The target is a bacterial CoA-binding protein.

Target sequence: MNPTEYGLIAVVGVSDNASKYGYKIFRDLLKAGYPVKGVNPKGGFVLGNRLYPSLDEIEKRPDLVITVIPPDATVAVIEQCNKLGIKTVWMQPGSESPAALKKAKLYGIKTVTACFMVQKGVW

Starting minibinder: MLKKLEKLLDILLEFLEEMFKNKGDEEEFKKYFKKYKKKLDELEEDEEVKQLISSIWFIIRKAYDDGKDKEKVKKILKKYLKRLEKVQ

In silico complex, binder last:
Amino acid sequence: MNPTEYGLIAVVGVSDNASKYGYKIFRDLLKAGYPVKGVNPKGGFVLGNRLYPSLDEIEKRPDLVITVIPPDATVAVIEQCNKLGIKTVWMQPGSESPAALKKAKLYGIKTVTACFMVQKGVW
Amino acid sequence: MLKKLEKLLDILLEFLEEMFKNKGDEEEFKKYFKKYKKKLDELEEDEEVKQLISSIWFIIRKAYDDGKDKEKVKKILKKYLKRLEKVQ
């Protein structure tokens, strides 16, 4: 496993609630050595790492965005990815929506709907 | 293809039984998950099917963590396996 294979990862939907999958995914990507930043509109800190209120606040542009948010919120993430030039969005199961997938196709953004952690062998 | 789906279902149901037998133990969950993921990976090479299987694993794990009982988790699994048939 090469943790730098995907460049900088941004996880959208990171929570300070350890029972939530945004926390678990962020924690385990950090543990596996992935370069990862967490995004939560409320900001805050998780495991000693600042959470960014939005993708555009991350100084280096993410190469991969992982969404672990309600499907209603994913369209806005796709729009922001288009604005920022982010070309790949990985939607954890339950965060995809027809509108988000349609918008991503319109913008030429590659999407995957799968569990990143299982697919890439982190879990 | 129907034989593959039957084998996939059998492996996932066995995993469910072990998962609920060891409920609340994160280390045992990881151990059983790794064991059954290996069995599933050996069975399937199609990338789209692997992606769907990874989605099934995530949804089952989430339902389990949300406190859903075994029968409700089995219903969720069967619903997703019907979607697998449509992908094929």
């Amino acid at each position: 496993m090469n943790p730098t294979e995907y460049g900088l990862i941004a996880v959208v939907g990171v929570s300070d609630n350890a029972s939530k999958y945004g926390y678990k995914i962020f924690r385990d990507l950090l543990k596996a050595g992935y370069p990862v930043k967490g995004v939560n509109p409320k900001g805050g800190f998780v495991l000693g790492n600042r959470l960014y209120p939005s993708l555009d606040e991350i100084e280096k542009r993410p190469d991969l965005v992982i969404t672990v948010i309600p499907p209603d919120a994913t369209v806005a993430v796709i729009e922001q990815c288009n604005k920022l030039g982010i070309k790949t969005v990985w939607m954890q199961p339950g965060s995809e929506s027809p509108a988000a997938l349609k918008k991503a196709k319109l913008y030429g953004i590659k999407t995957v709907t799968a569990c990143f952690m299982v697919q890439k062998g982190v879990w | 293809m129907l034989k593959k789906l039957e084998k996939l279902l059998d492996i996932l149901l066995e995993f469910l039984e072990e998962m609920f037998k060891n409920k609340g133990d994160e280390e045992e969950f990881k151990k059983y998950f790794k064991k059954y993921k290996k069995k599933l990976d050996e069975l399937e090479e199609d990338e789209e099917v692997k992606q769907l299987i990874s989605s099934i694993w995530f949804i089952i794990r989430k339902a389990y963590d949300d406190g859903k009982d075994k029968e409700k988790v089995k219903k969720i699994l069967k619903k997703y396996l019907k979607r697998l048939e449509k992908v094929q």

All structures and binding effects described here are predicted by a model, and none is an experimental result.

What does F33M/K37S/Q51W/S54K do to the starting binder? Predicted binding is much weaker, and no reliable pose emerges. Originally, binder F33, K37 and S54 surround target V118, S54 hydrogen-bonds to the backbone of target C115, and Q51 rests against target A114. Tryptophan and lysine may crowd this patch, but the four mutations cannot be judged separately.

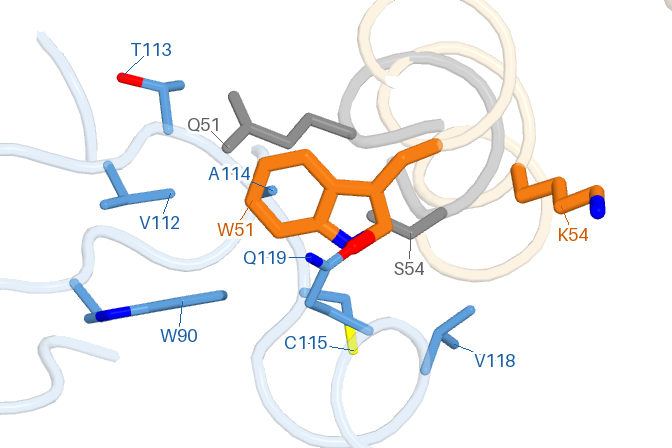
Q51W/S54K near target A114, C115 and V118, with old side chains gray, new ones orange and target residues blue. In every panel, a dashed line is a polar contact in that particular model; the text follows the consensus of the predictions, so the two can differ.

How does F58Y/I59L fare, in the binder's third helix? Computed binding goes up, and this mutant becomes the parent sequence for what follows. Tyrosine keeps phenylalanine's contacts with target Y21, P93, C115 and W123 and also reaches Q92, while leucine meets target P93 as isoleucine did. A hydroxyl-tipped ring may suit this largely nonpolar site with a polar edge, though either mutation could be responsible.

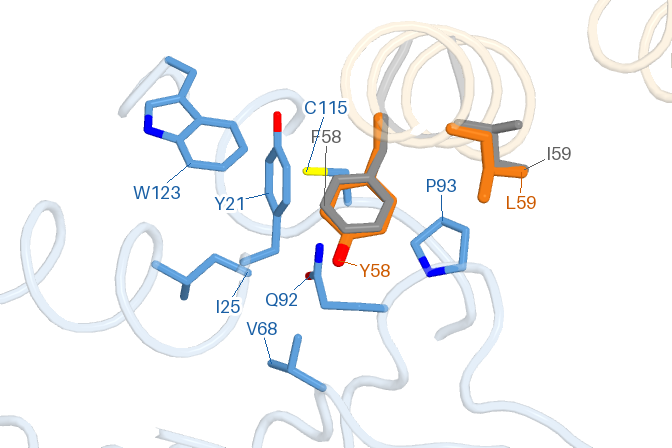
F58Y/I59L beside target Y21, Q92, P93, C115 and W123.

What happens with K37L/K62Y? This mutant is expected to be a much weaker binder than the parent sequence. Leucine in the second helix loses lysine's contact with target V118, while tyrosine stays against target Y21. Lysine's reach may matter at 37, although removing two positive charges could also contribute.

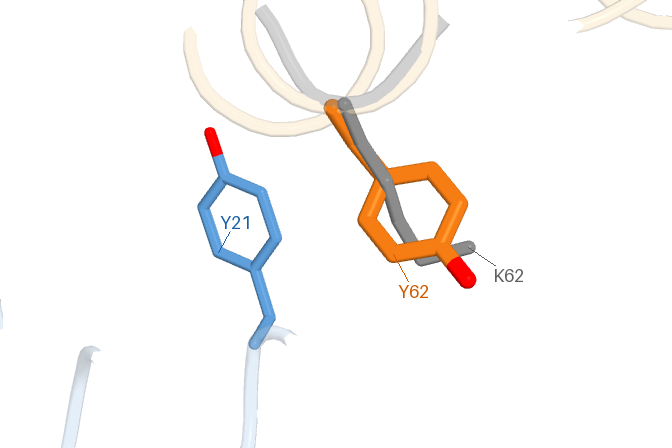
K62Y next to target Y21.

What about M19V/K34R/Q51K/W57L? The calculation favors it, and all four mutations join the parent sequence. Binder position 19, in the first helix, stays off the interface, and R34 newly grazes target W123. K51 lies along target V112 and A114 as glutamine did, and L57, like tryptophan, only brushes target V118. Such similar contacts do not explain the gain.

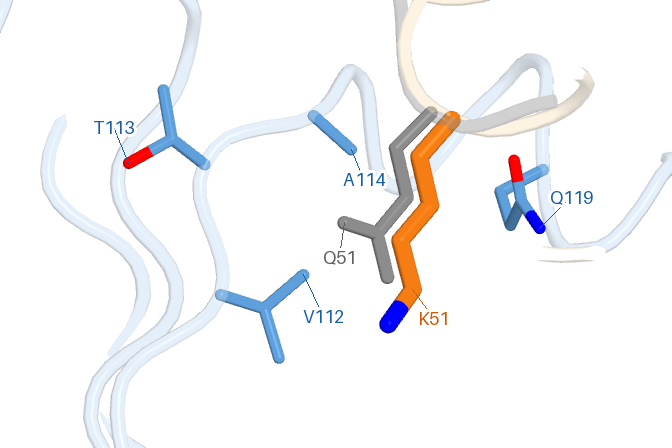
Q51K alongside target V112, A114 and Q119.

How does E47Q/K51I compare with the parent sequence? Computed binding goes down sharply. Binder position 47 loses its hydrogen bond to target Q119, and isoleucine retains target A114 but not V112. The bond from binder S54 to the target backbone also disappears. Charged glutamate is generally a better hydrogen-bond acceptor than glutamine, which may account for part of the drop.

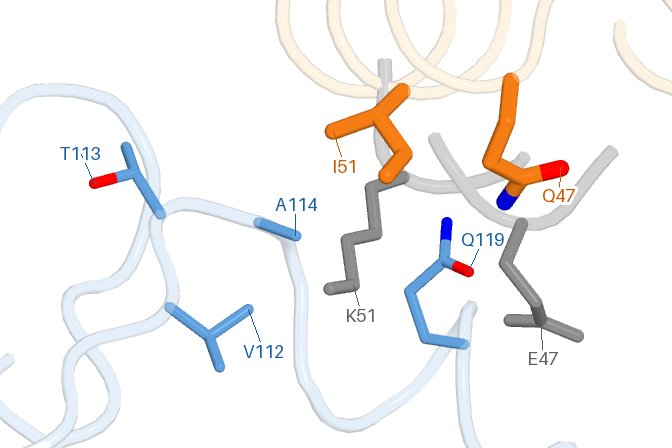
E47Q/K51I near target V112, A114 and Q119.

What is the effect of E47H/S54I? It is predicted to be very harmful, leaving no dependable model of the complex. The mutations replace the side chains that hydrogen-bond to target Q119 and the C115 backbone. Isoleucine has no hydroxyl to offer, and its bulk may fit poorly beside target V118.

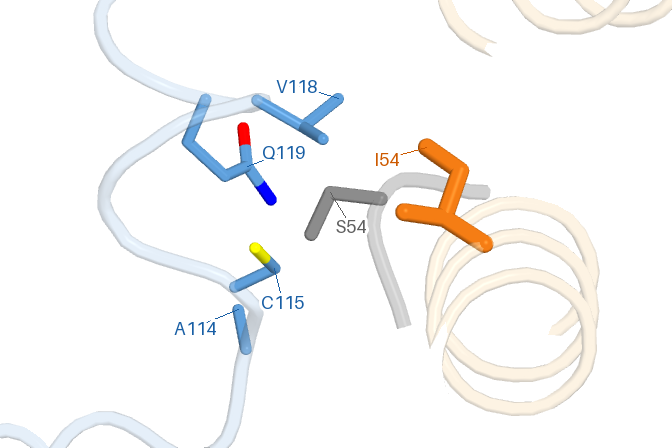
S54I among target A114, C115, V118 and Q119.

Where does K51G/L59I leave the design? Predicted binding is about the same, and the parent sequence is retained. Glycine gives up target V112 and only skims A114 and Q119, while isoleucine preserves the contact with target P93. Binder E47 gains a hydrogen bond to target Q119 involving backbone, which might compensate. A long side chain at 51 appears dispensable.

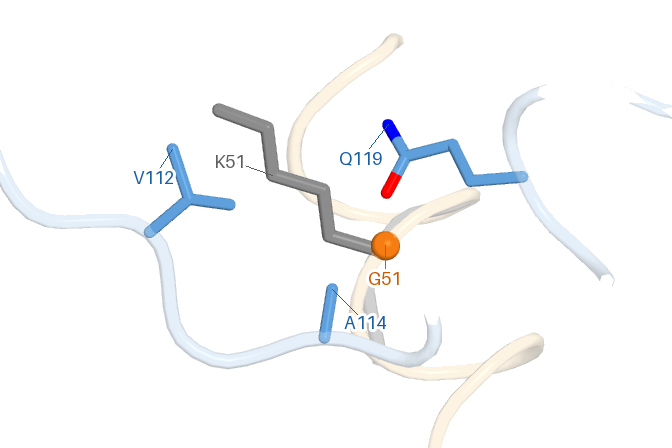
K51G near target V112, A114 and Q119.

How is K37R/Y58F/R61A/D65E judged? The calculation strongly disfavors it. R37 trades nonpolar contact with target V118 and W123 for a hydrogen bond to the V118 backbone, and F58 loses target Q92. Alanine removes arginine's hydrogen bond to target Y21 and its contact with W123. E65 still bonds to Y21 but lacks the salt bridge to target K24, and binder S54 loses its backbone bond. Any of these losses could matter.

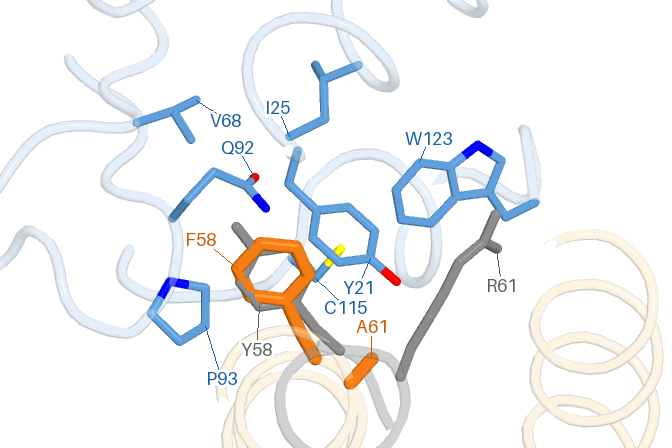
Y58F/R61A beside target Y21, Q92, P93 and W123.

What comes of E26R/F33A/L57E/Y80W? Predicted binding is far weaker. R26 brings a positive charge near target K24, and alanine abandons phenylalanine's contacts with target V118 and W123. E57 sets a charged side chain against nonpolar V118. W80, in the fourth helix, gains a hydrogen bond to target E96, but repulsion and lost hydrophobic contact plausibly outweigh it.

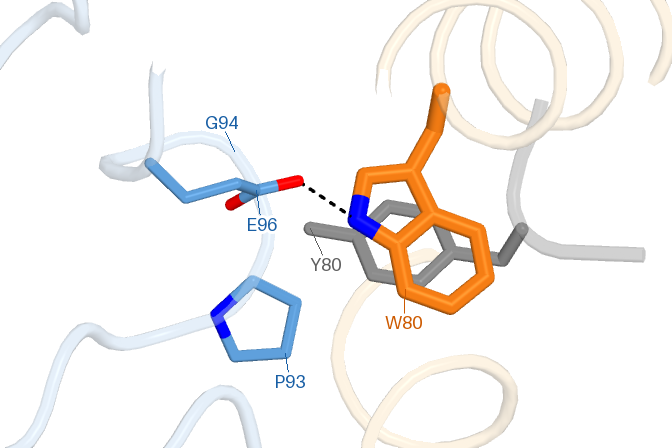
Y80W near target E96, with the old binder overlaid on the new pose.

And E47S/Y58I? This mutant should, by the calculation, be a much weaker binder. Serine loses the hydrogen bond to target Q119, probably because it is too short. Isoleucine keeps most of tyrosine's neighbors, exchanging target Q92 for V118, but binder F33 separates from target W123 and K51 from target V112 and A114. A branched side chain may seat the helix less well than a flat ring.

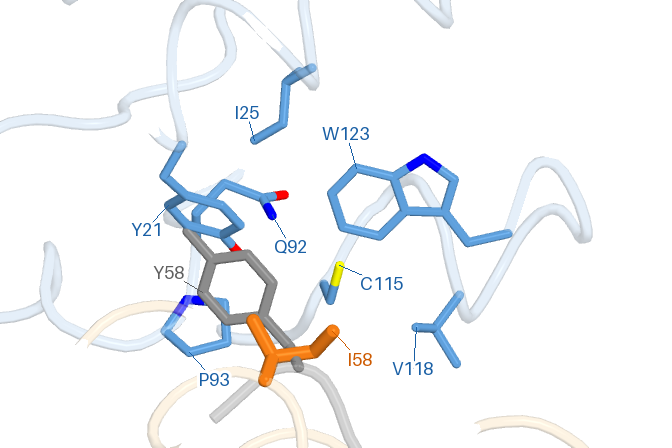
Y58I among target Y21, P93, C115, V118 and W123.

What does the model make of F33I/K37L/K51S/S54V? Computed binding falls steeply. I33 and L37 both lose target W123, L37 hardly reaches target V118, and S51 makes only glancing contacts. Valine stays against V118 but cannot make serine's hydrogen bond to the target C115 backbone. That missing bond is a plausible cause among several.

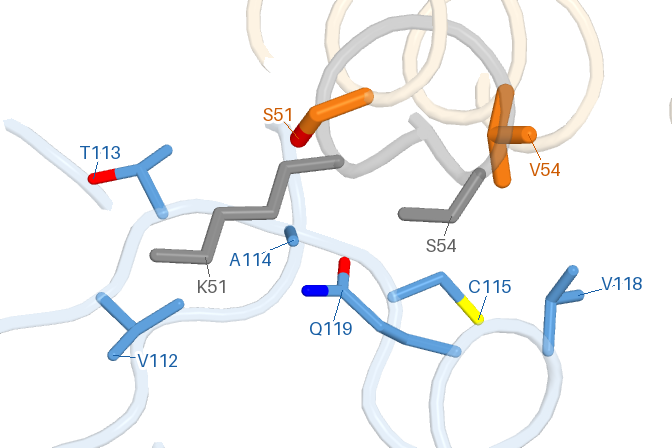
K51S/S54V near target A114, C115, V118 and Q119.

How does S54E/S55T/R61K/Y80F turn out? It is heavily disfavored by the calculation, and the binder cannot be placed reliably. In the parent sequence, S55 meets target P93, R61 bonds to target Y21, and Y80 grazes target E96. Glutamate at 54 is the least conservative mutation, and it may suit serine's backbone-facing site poorly in both size and charge.

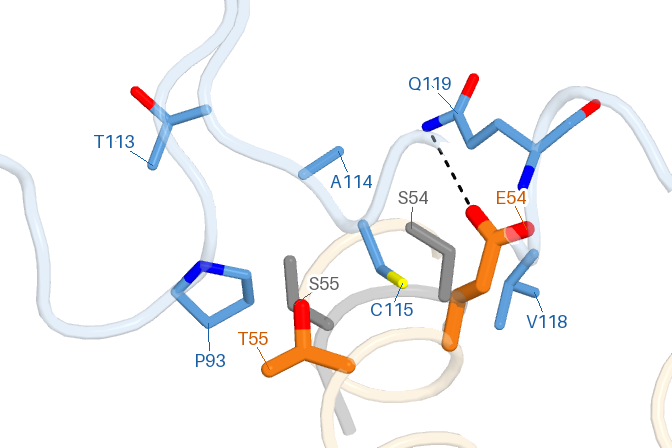
S54E/S55T beside target P93, C115 and V118.

What follows from S54G/D65E? Predicted binding is again much weaker. E65 preserves aspartate's hydrogen bond to target Y21 and salt bridge with target K24. Glycine loses the bond to the target C115 backbone and most contact with V118, and it tends to loosen helices. That points toward S54G and suggests that smallness alone is insufficient here, though neither mutation is tested alone.

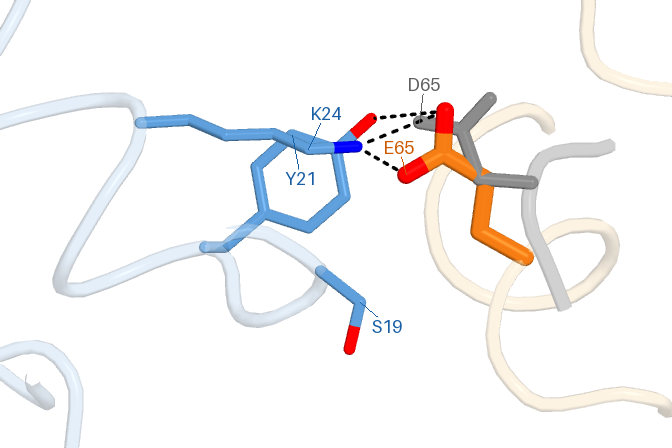
D65E next to target Y21 and K24.

What changes with E26Q/R61L? Computed binding goes down a long way. Neutral Q26 lies against target K24, whereas glutamate grazed target R27. Leucine loses arginine's hydrogen bond to target Y21 and its contact with W123. A new salt bridge from binder K30 to target D28 evidently does not make up for the lost charge or reach.

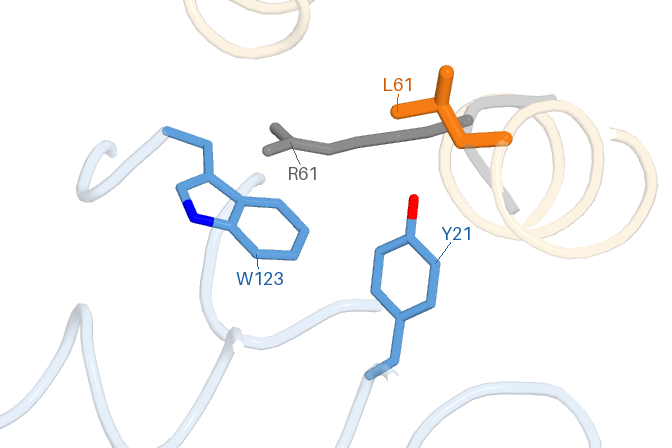
R61L near target Y21 and W123.

What about L59F/R61F? The pair is predicted to be severely harmful, and no trustworthy pose results. Leucine sat against target P93, while arginine contacted target Y21 and W123. Two rigid rings may crowd the area around binder Y58, but without a pose this is conjecture.

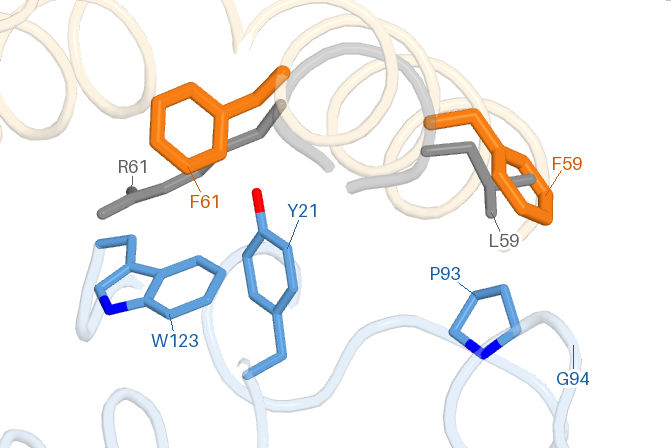
L59F/R61F beside target Y21, P93 and W123.

How does F33V/K78E perform? It is expected to be a stronger binder and becomes the parent sequence. Valine keeps both target V118 and W123, while position 78, in the fourth helix, remains off the interface. Binder F29 and K30 now reach W123, and K30 forms a salt bridge with target D28. The smaller side chain may let the second helix settle closer, though isoleucine and alanine brought no gain in other combinations and K78E may contribute. The gain comes even though binder Y58 loses target Q92 and R61 loses target Y21, so neither contact seems essential.

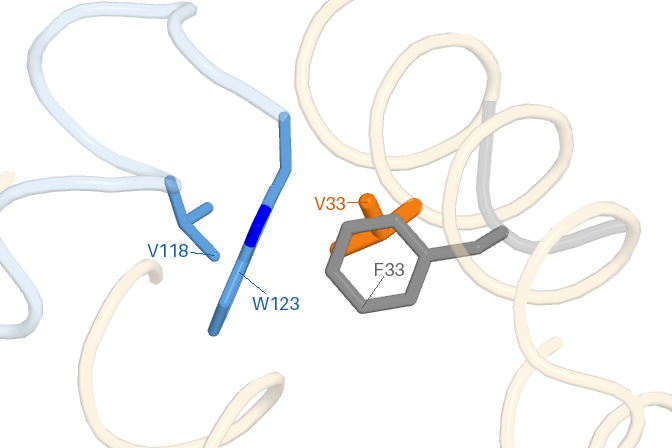
F33V against target V118 and W123.

Which design comes out best overall? It is this last mutant, carrying M19V/F33V/K34R/Q51K/W57L/F58Y/I59L/K78E. Its predicted binding is far stronger than the starting binder's, and its interface is modelled with confidence.

Final sequence: MLKKLEKLLDILLEFLEEVFKNKGDEEEFKKYVRKYKKKLDELEEDEEVKKLISSILYLIRKAYDDGKDKEKVKKILEKYLKRLEKVQ

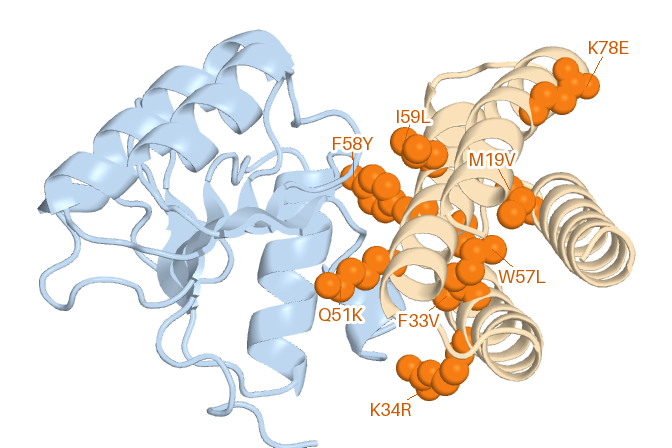
The final complex, with the target pale blue, the binder pale orange and side chains that differ from the start as orange spheres.

What, then, does this target want from a binder? The predictions favor nonpolar coverage of target Y21, P93, V118 and W123, with well-placed polar partners nearby. In the third helix, that means an aromatic ring at 58, leucine or isoleucine at 59, and a small hydrogen-bonding serine at 54 facing the target C115 backbone. D65 pairs with target Y21 and K24, while 51 can tolerate even glycine. In the second helix, they favor valine at 33 and lysine at 37 against target V118, with F29, K30 and R34 joining V33 around target W123. E26 and K30 form salt bridges with target R27 and D28.

The predictions disfavor every mutant that replaces S54, K37, E47 or R61, although the final model shows no steady contact for E47 and puts R61 near the like charge of target K24. Stripping position 33 to alanine, removing the ring at 58 and removing the negative charge at 26 also look best avoided. Since mutations always come in groups, these preferences are inferences about individual positions.